# Changing a nanobody against an anti-sigma factor antagonist

The binder, a nanobody, covers a largely helical surface of the anti-sigma factor antagonist from a Solirubrobacterales bacterium, where leucines and a valine lie among polar and charged residues.

Target sequence: MQSNFAVETHITGGVVRLALSGELDLVSTPALERAMDELTPEVELIIIDLRAVEFMDSTGLHGVLRAQQRAHDSSQRFALIRGGDQVQRLFELTGVAEGLTIVDSPGELVEAHGTSWRQAETET

Starting binder: QVQLQESGGGLVQAGGSLRLSCAASGTTFSIFLSGWYRQAPGKEREFVATIFRDGITNYADSVKGRFTISRDNAKNTVYLQMNSLKPEDTAVYYCAVFVVTGGRRRTLNPYWGQGTQVTVSS

Backbone model:
């Protein structure tokens, strides 16, 4: 059975936004991990954009946590753009929301000095 | 089915400590994480602490440094050590376990305990 899952990578300067769409689960989590594997050490901020994620299960949740740990191990900043109700309830119930940087929109990430976040959004 | 038995609540003065226990029985092999949640009168239930099967822990900001979640896998029991208690910690504390179900969609399904009262007097 094939998932409708996709990862779109948007790079501007030292900022990478991984835009996820569809269902993040056992079948599709490896695609997120491959996208993380392809990032270079020069990346300063990794953004996982959950706005188009329709469903996340426990495997997907662990995939996000591993991505965070990898970023922290490489001294890279890590943030999420808030997903829909199902995803956010999963984060709240499991308690992981407290340890994640979650913003409501891409605009909230531009408060950092002259970030390329806005440039990445307009180039998509 | 998973059944949960909480214990360890009670009345304690501010600055004191309590240790909550939650013993799980039934089909416990599919528990993905366990946690503690609390509900004060007139408020919604809120997250306190969780511990994943692989040992990752998470804490609400309001309890970090004061509360510690831990687990004894041989007893299928999760604990919440609560130190430096404050009156605002007064609530009914609920244990929950989250069981993984399904094939490809590995969804988390909660089972809740009955709750144990913690009262912190000033």
């Amino acid at each position: 059975m094939q998932s409708n899952f996709a990862v779109e990578t948007h790079i501007t300067g030292g900022v990478v936004r991984l835009a996820l769409s569809g269902e993040l689960d056992l079948v599709s989590t490896p695609a997120l991990e491959r996208a993380m594997d392809e990032l270079t050490p020069e990346v300063e901020l990794i953004i996982i954009d959950l706005r188009a994620v329709e469903f996340m299960d426990s495997t997907g949740l662990h995939g996000v946590l591993r991505a965070q740990q990898r970023a922290h191990d490489s001294s890279q900043r890590f943030a999420l753009i808030r997903g829909g109700d199902q995803v956010q309830r999963l984060f709240e119930l499991t308690g992981v929301a407290e340890g994640l940087t979650i913003v409501d929109s891409p605009g909230e990430l531009v408060e950092a000095h002259g970030t390329s976040w806005r440039q990445a959004e307009t180039e998509t | 089915q998973v059944q949960l038995q909480e214990s360890g609540g009670g009345l304690v003065q501010a600055g004191g400590s309590l240790r909550l226990s939650c013993a799980a029985s039934g089909t416990t092999f599919s528990i993905f994480l366990s946690g503690w949640y609390r509900q004060a009168p007139g408020k919604e239930r809120e997250f306190v602490a969780t511990i994943f099967r692989d040992g990752i822990t998470n804490y609400a900001d309001s309890v970090k440094g004061r509360f510690t979640i831990s687990r004894d896998n041989a007893k299928n029991t999760v604990y919440l050590q609560m130190n430096s208690l404050k009156p605002e910690d007064t609530a009914v504390y609920y244990c929950a376990v989250f069981v993984v179900t399904g094939g490809r969609r590995r969804t988390l399904n909660p089972y809740w305990g009955q709750g144990t009262q913690v009262t912190v007097s000033s």

All structures and binding outcomes here are computed predictions, with no affinity measurements behind them. Residues are numbered sequentially along each chain, not by an antibody scheme.

The binder uses its framework and its three variable loops, CDR1 to CDR3. Each mutant is made from, and compared with, the best binder so far, called the reference.

## Phe52→Tyr

Problem: What does adding a hydroxyl in CDR2, through Phe52→Tyr, do?

Solution: It is predicted to impair binding. Phe52 rests against target Leu61, Leu65 and Val96, whereas tyrosine meets target His62 and Leu65. Binder Thr50 also loses its hydrogen bond to the target Thr94 backbone. This greasy patch probably accommodates a hydroxyl poorly, and Phe52 stays.

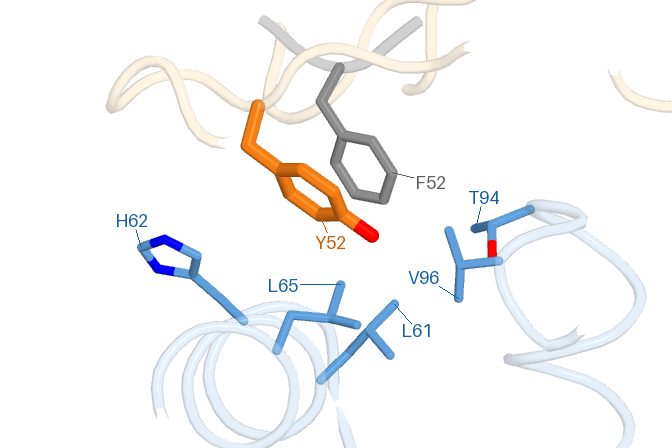
Phe52→Tyr, with the old side chain gray, the new one orange, and target Leu61, His62, Leu65, Thr94 and Val96 blue. Here and below, any dashes link polar atoms that lie close in one sampled model; the text follows the consensus of the predictions, so the two can differ.

## Tyr59→Val

Problem: Does it matter when Tyr59→Val removes a ring from CDR2?

Solution: Predicted binding is essentially unchanged. Either side chain only grazes target Glu98, so the ring seems to contribute little. The reference keeps tyrosine.

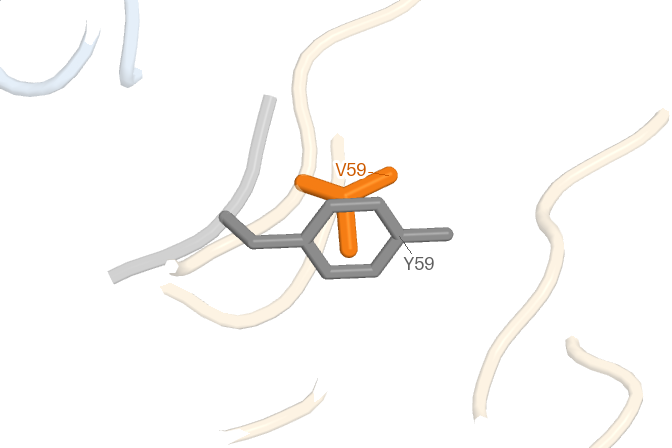
Tyr59→Val, with no target residue near enough to draw.

## Phe32→Trp, Thr50→Ile and Gly103→Ser

Problem: How do Phe32→Trp in CDR1, Thr50→Ile in CDR2 and Gly103→Ser in CDR3 fare together?

Solution: This mutant ranks far better and becomes the reference. Trp32 keeps the contact with target His62 but not Ser58, and binder position 103 makes no lasting contact either way. Ile50 gives up threonine's hydrogen bond to the target Thr94 backbone and lies against target Val96. In the binder framework, Tyr37 shifts its hydrogen bond from the backbone of target Leu93 to that of Thr94, and Phe47 reaches target Val96.

Nonpolar cover for that valine, with the backbone still hydrogen-bonded, may explain the gain, though this mutant isolates no single change.

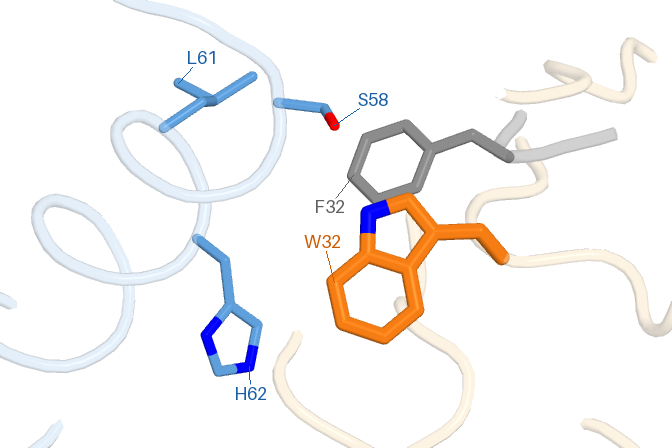
Phe32→Trp beside target Ser58, Leu61 and His62.

## Tyr59→His

Problem: What follows when Tyr59→His puts a smaller, polar ring in CDR2?

Solution: Predicted binding is stronger, and His59 joins the reference. Like tyrosine, it merely brushes target Glu98 and Gly99. New hydrogen bonds appear elsewhere, from binder Trp32 to target Ser58 and from binder Lys64 to the target Gly99 backbone, so the benefit may be indirect.

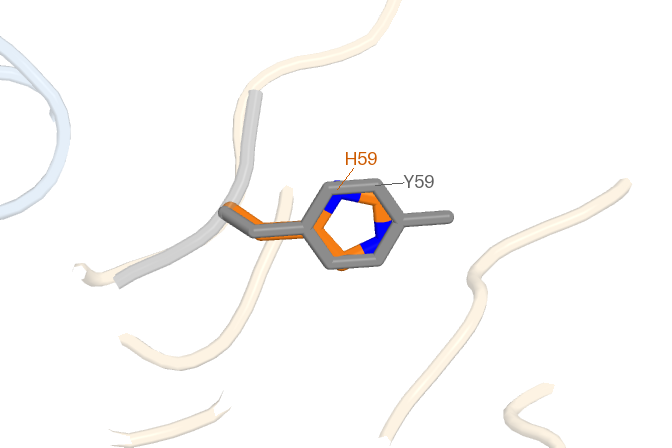
Tyr59→His, with no target residue within drawing range.

## Ile56→Ala, Phe98→Leu and Pro110→Phe

Problem: What comes of combining Ile56→Ala in CDR2 with Phe98→Leu and Pro110→Phe in CDR3?

Solution: The mutant is a far poorer predicted binder and is dropped. Ile56 spans target His62, Leu65 and Arg66, while alanine scarcely reaches the histidine. Leu98 loses phenylalanine's contact with target Leu93, although Phe110 touches that residue as proline does. The binder shifts, plausibly because two hydrophobic side chains shrink at once.

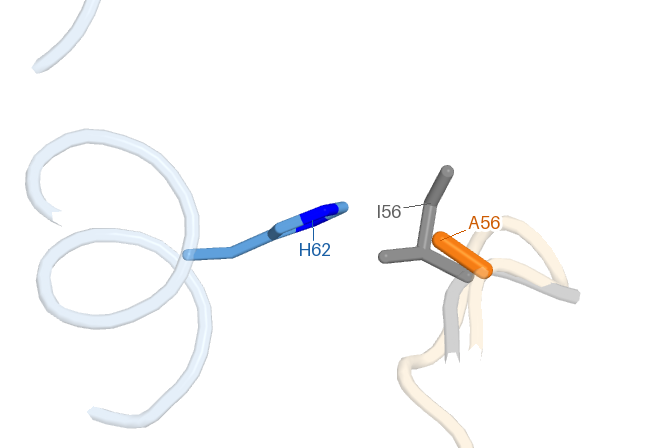
Ile56→Ala near target His62, with the old binder overlaid on the new pose.

## Ile50→Thr, Ser103→Arg and Arg106→Leu

Problem: How does the CDR2 reversion Ile50→Thr perform alongside Ser103→Arg and Arg106→Leu in CDR3?

Solution: The combination ranks far worse, so the reference stands. Thr50 leaves target Val96 to bond with the Thr94 backbone again, and the pose moves. Leu106 touches target Ser58 and Thr59 but lacks arginine's backbone hydrogen bonding to target Asp57 and Ser58. Binder position 103 remains unengaged. Either lost interaction could contribute.

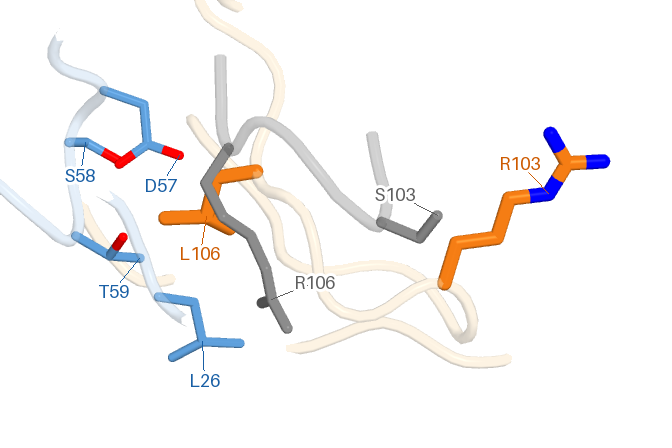
Arg106→Leu and Ser103→Arg, with target Leu26, Asp57, Ser58 and Thr59.

## Arg53→Ser

Problem: What does removing a CDR2 charge with Arg53→Ser do?

Solution: The ranking hardly moves, and Arg53 stays. Neither residue holds a lasting contact with the target, which probably explains the indifference.

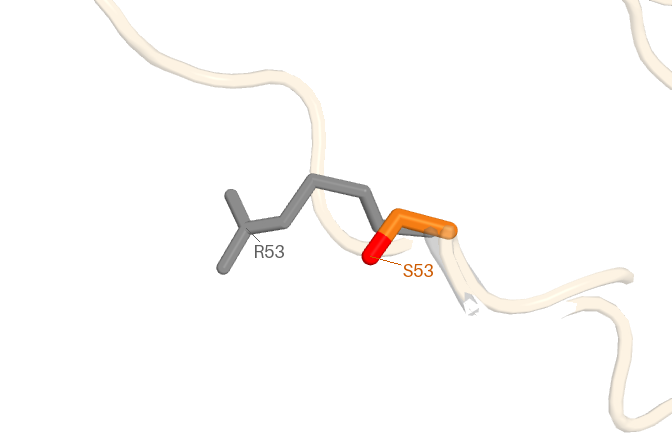
Arg53→Ser, with no target residue close enough to show.

## Leu33→Ile, Phe98→Ala and Arg104→Lys

Problem: What happens with Leu33→Ile in CDR1 plus Phe98→Ala and Arg104→Lys in CDR3?

Solution: Predicted binding is far weaker, and none is kept. In the reference, Leu33 and Arg104 only skim target Thr94 and Asp57 respectively, while Phe98 presses on target Leu93. Losing that ring is a plausible cause, but the mutant cannot be placed reliably, so its contacts are unknown.

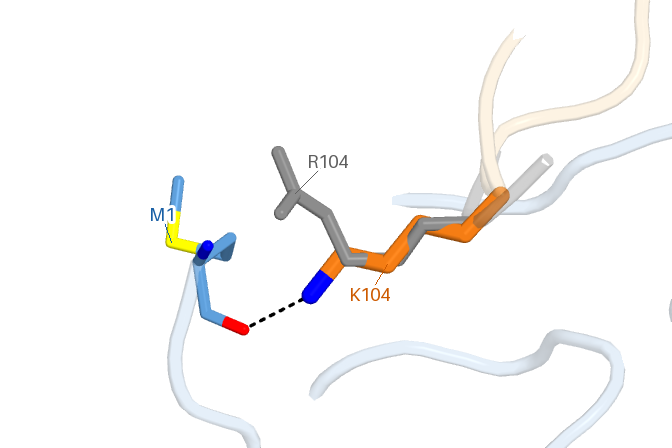
Arg104→Lys, with target Met1.

## Asp54→His, Arg105→Val and Leu108→Tyr

Problem: Where does a mutant with Asp54→His in CDR2 and Arg105→Val and Leu108→Tyr in CDR3 rank?

Solution: It ranks far worse and is set aside. In the reference, Asp54 hydrogen-bonds to target His62, Arg105 forms a salt bridge with target Glu23 and leans on target Phe55, and Leu108 fits against target Ser58 and Leu93. The mutant's position is uncertain, so lost polar pairing cannot be distinguished from crowding by tyrosine.

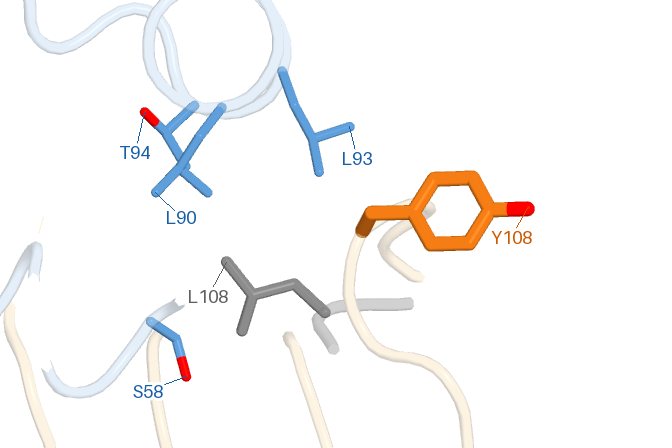
Leu108→Tyr among target Ser58, Leu90, Leu93 and Thr94, with the mutant overlaid on the reference pose.

## Ile56→Tyr

Problem: How does the interface respond when Ile56→Tyr enlarges a CDR2 side chain?

Solution: The change is predicted to impair binding greatly, and Ile56 remains. Tyrosine still meets target His62 and Leu65, even hydrogen-bonding to the latter's backbone, but loses target Arg66. Binder Trp32 parts from target His62, and binder Phe47 from target Val96 and Glu98. The bulky ring seems to disrupt more than its new bond repays.

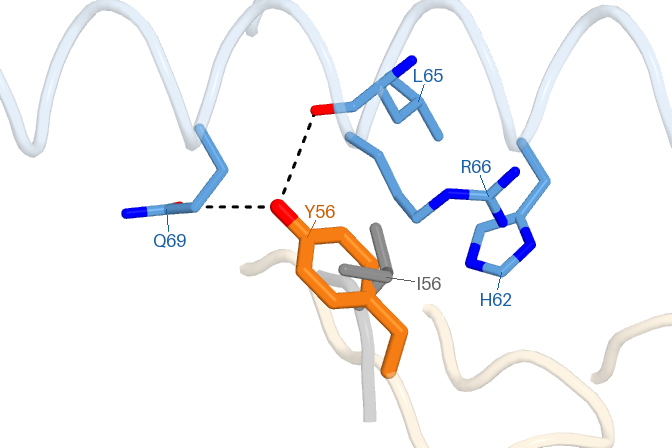
Ile56→Tyr beside target His62, Leu65, Arg66 and Gln69.

## Leu33→Trp, Asp54→Leu and Arg105→Ser

Problem: What results from one change per loop, Leu33→Trp, Asp54→Leu and Arg105→Ser?

Solution: The result is a much poorer predicted binder, leaving the reference in place. Leucine cannot reproduce Asp54's hydrogen bond to target His62, nor serine Arg105's salt bridge to target Glu23. Tryptophan adds bulk where Leu33 just reaches target Thr94. No dependable model of the complex emerges to show which matters.

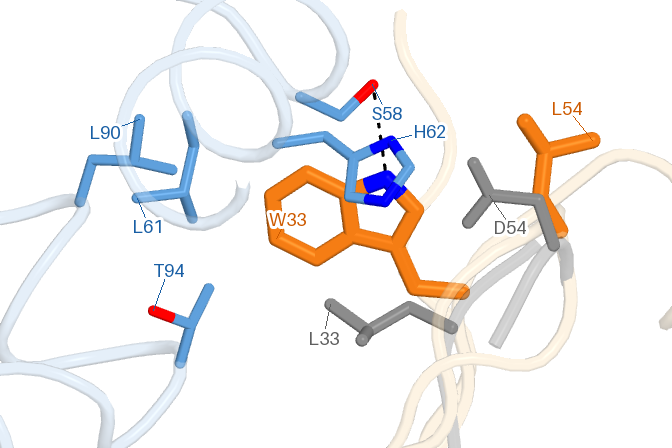
Leu33→Trp and Asp54→Leu, with target Ser58, Leu61, His62, Leu90 and Thr94.

## Phe52→Arg

Problem: What if Phe52→Arg exchanges a CDR2 ring for a positive charge?

Solution: Predicted binding becomes far weaker, so Phe52 is retained. Its ring lies against target Leu61, His62 and Leu65, whereas the mutant finds no convincing placement. Together with the tyrosine result, this suggests that the patch prefers a wholly nonpolar partner.

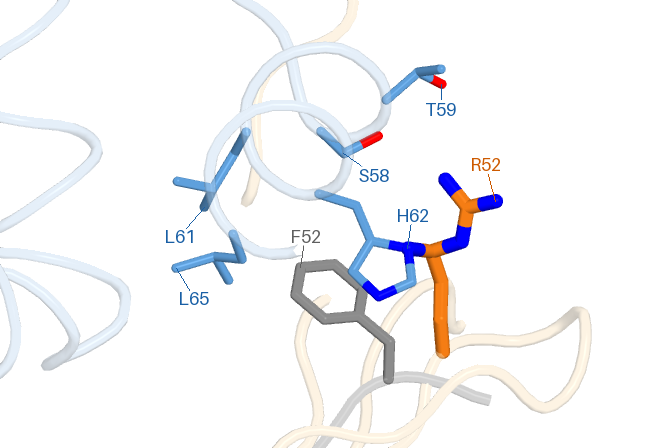
Phe52→Arg, with target Ser58, Thr59, Leu61, His62 and Leu65.

## Ile50→Leu, Phe98→Pro and Pro110→Ala

Problem: How do Ile50→Leu in CDR2 and Phe98→Pro and Pro110→Ala in CDR3 combine?

Solution: They are predicted to impair binding severely and are discarded. Leu50 only grazes target Val96, which isoleucine meets squarely. Target Leu93 loses Phe98 and Pro110 as close partners, since Pro98 hardly reaches it and Ala110 makes no lasting contact. The binder shifts, and a new salt bridge from its Arg106 to target Glu23 apparently cannot offset the looser hydrophobic fit.

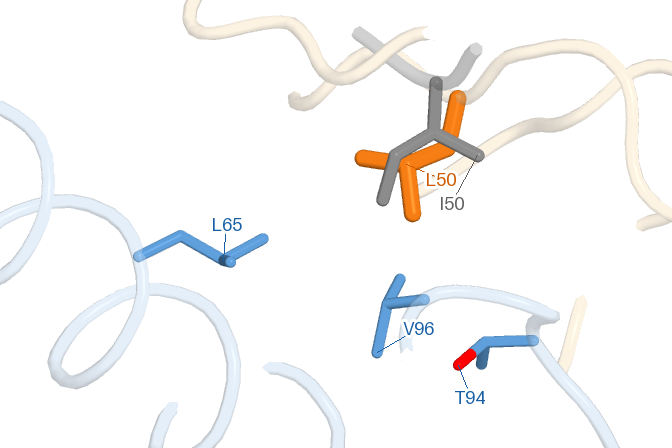
Ile50→Leu near target Leu65, Thr94 and Val96.

## Ile50→Ser

Problem: What does Ile50→Ser, placing a small polar residue in CDR2, do alone?

Solution: It ranks far worse, and Ile50 stays. Like threonine, serine bonds to the target Thr94 backbone instead of covering target Val96. The pose shifts, and binder Tyr37 returns to the target Leu93 backbone. This isolated change supports the inference that nonpolar contact is worth more here than a hydrogen bond.

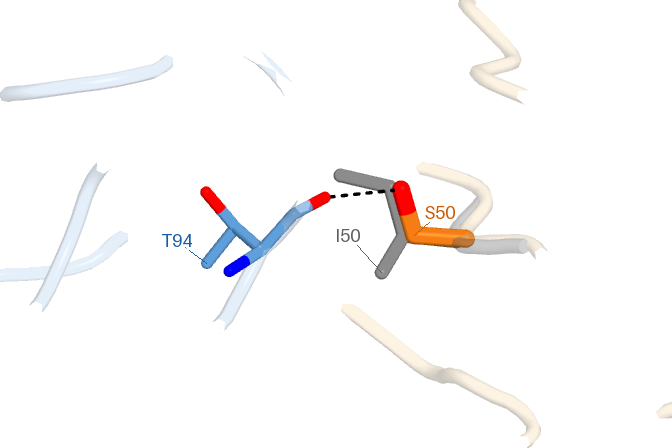
Ile50→Ser beside target Thr94, with the old binder superposed on the new pose.

## Trp32→Gly

Problem: What happens when Trp32→Gly removes a CDR1 side chain entirely?

Solution: Predicted binding stays about level, and the reference keeps Trp32. Glycine loses the hydrogen bond to target Ser58 and the contact with target His62, while binder Phe98 gains target Thr94. The contacts do not readily explain why so large a deletion is tolerated.

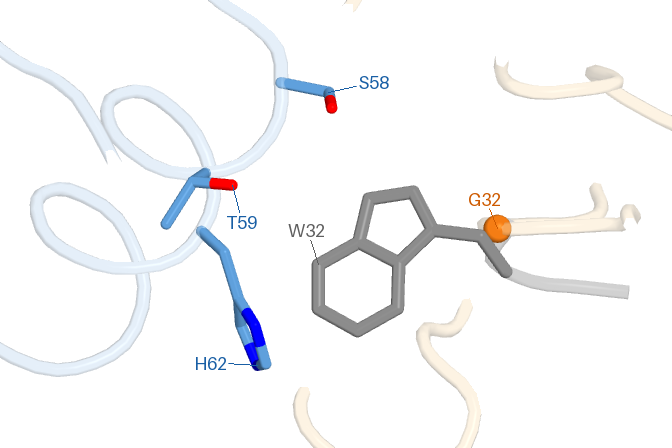
Trp32→Gly, with target Ser58, Thr59 and His62.

## Arg104→Tyr

Problem: How does Arg104→Tyr, trading a CDR3 charge for a ring, fare?

Solution: This mutant is a better predicted binder and becomes the reference. Arg104 only brushes target Asp57, and tyrosine has no persistent target contact. However, binder Arg106 takes over from Arg105 in pairing with target Glu23 and lying against target Phe55. Binder Phe98 gains target Thr94, while binder Phe52 loses target Leu65. The benefit may come from rearranging the loop.

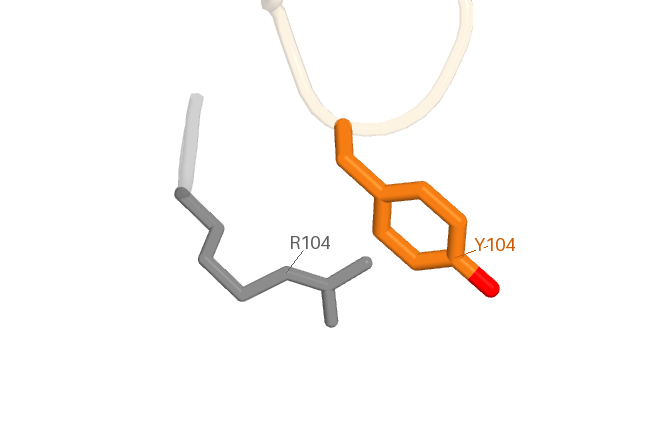
Arg104→Tyr, with the old binder overlaid on the new pose and no target residue near enough to draw.

## The resulting design

The best design overall carries Phe32→Trp, Thr50→Ile, Tyr59→His, Gly103→Ser and Arg104→Tyr. It ranks far better than the start, and its interface is modelled with confidence.

Final binder: QVQLQESGGGLVQAGGSLRLSCAASGTTFSIWLSGWYRQAPGKEREFVAIIFRDGITNHADSVKGRFTISRDNAKNTVYLQMNSLKPEDTAVYYCAVFVVTGSYRRTLNPYWGQGTQVTVSS

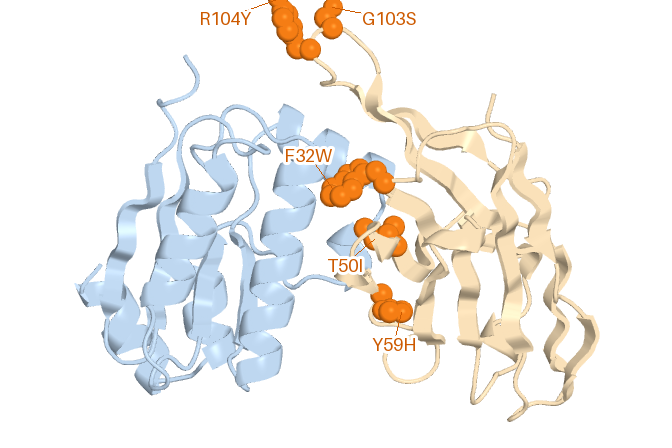
The whole final complex, with the target pale blue, the binder pale orange and side chains that differ from the start as orange spheres.

## What this target wants

The predictions favor well-fitted hydrophobic side chains in CDR2: Ile50 against target Val96, Phe52 against target Leu61 and His62, and Ile56 across target His62, Leu65 and Arg66. The binder framework supports them, with Tyr37 hydrogen-bonding to the target Thr94 backbone and Phe47 covering target Gly95, Val96 and Glu98.

They also favor keeping nonpolar binder Phe98, Leu108 and Pro110 around target Leu93, binder Asp54 bonded to target His62, and a CDR3 arginine opposite target Glu23, although these are replaced only in combinations. Binder positions 32 and 53 tolerate smaller residues, while His59 and Tyr104 appear to help indirectly.

The changes to avoid, by these predictions, are a hydroxyl or positive charge at binder position 52, a small polar residue at 50, a bulky ring at 56, and combinations that shrink Phe98.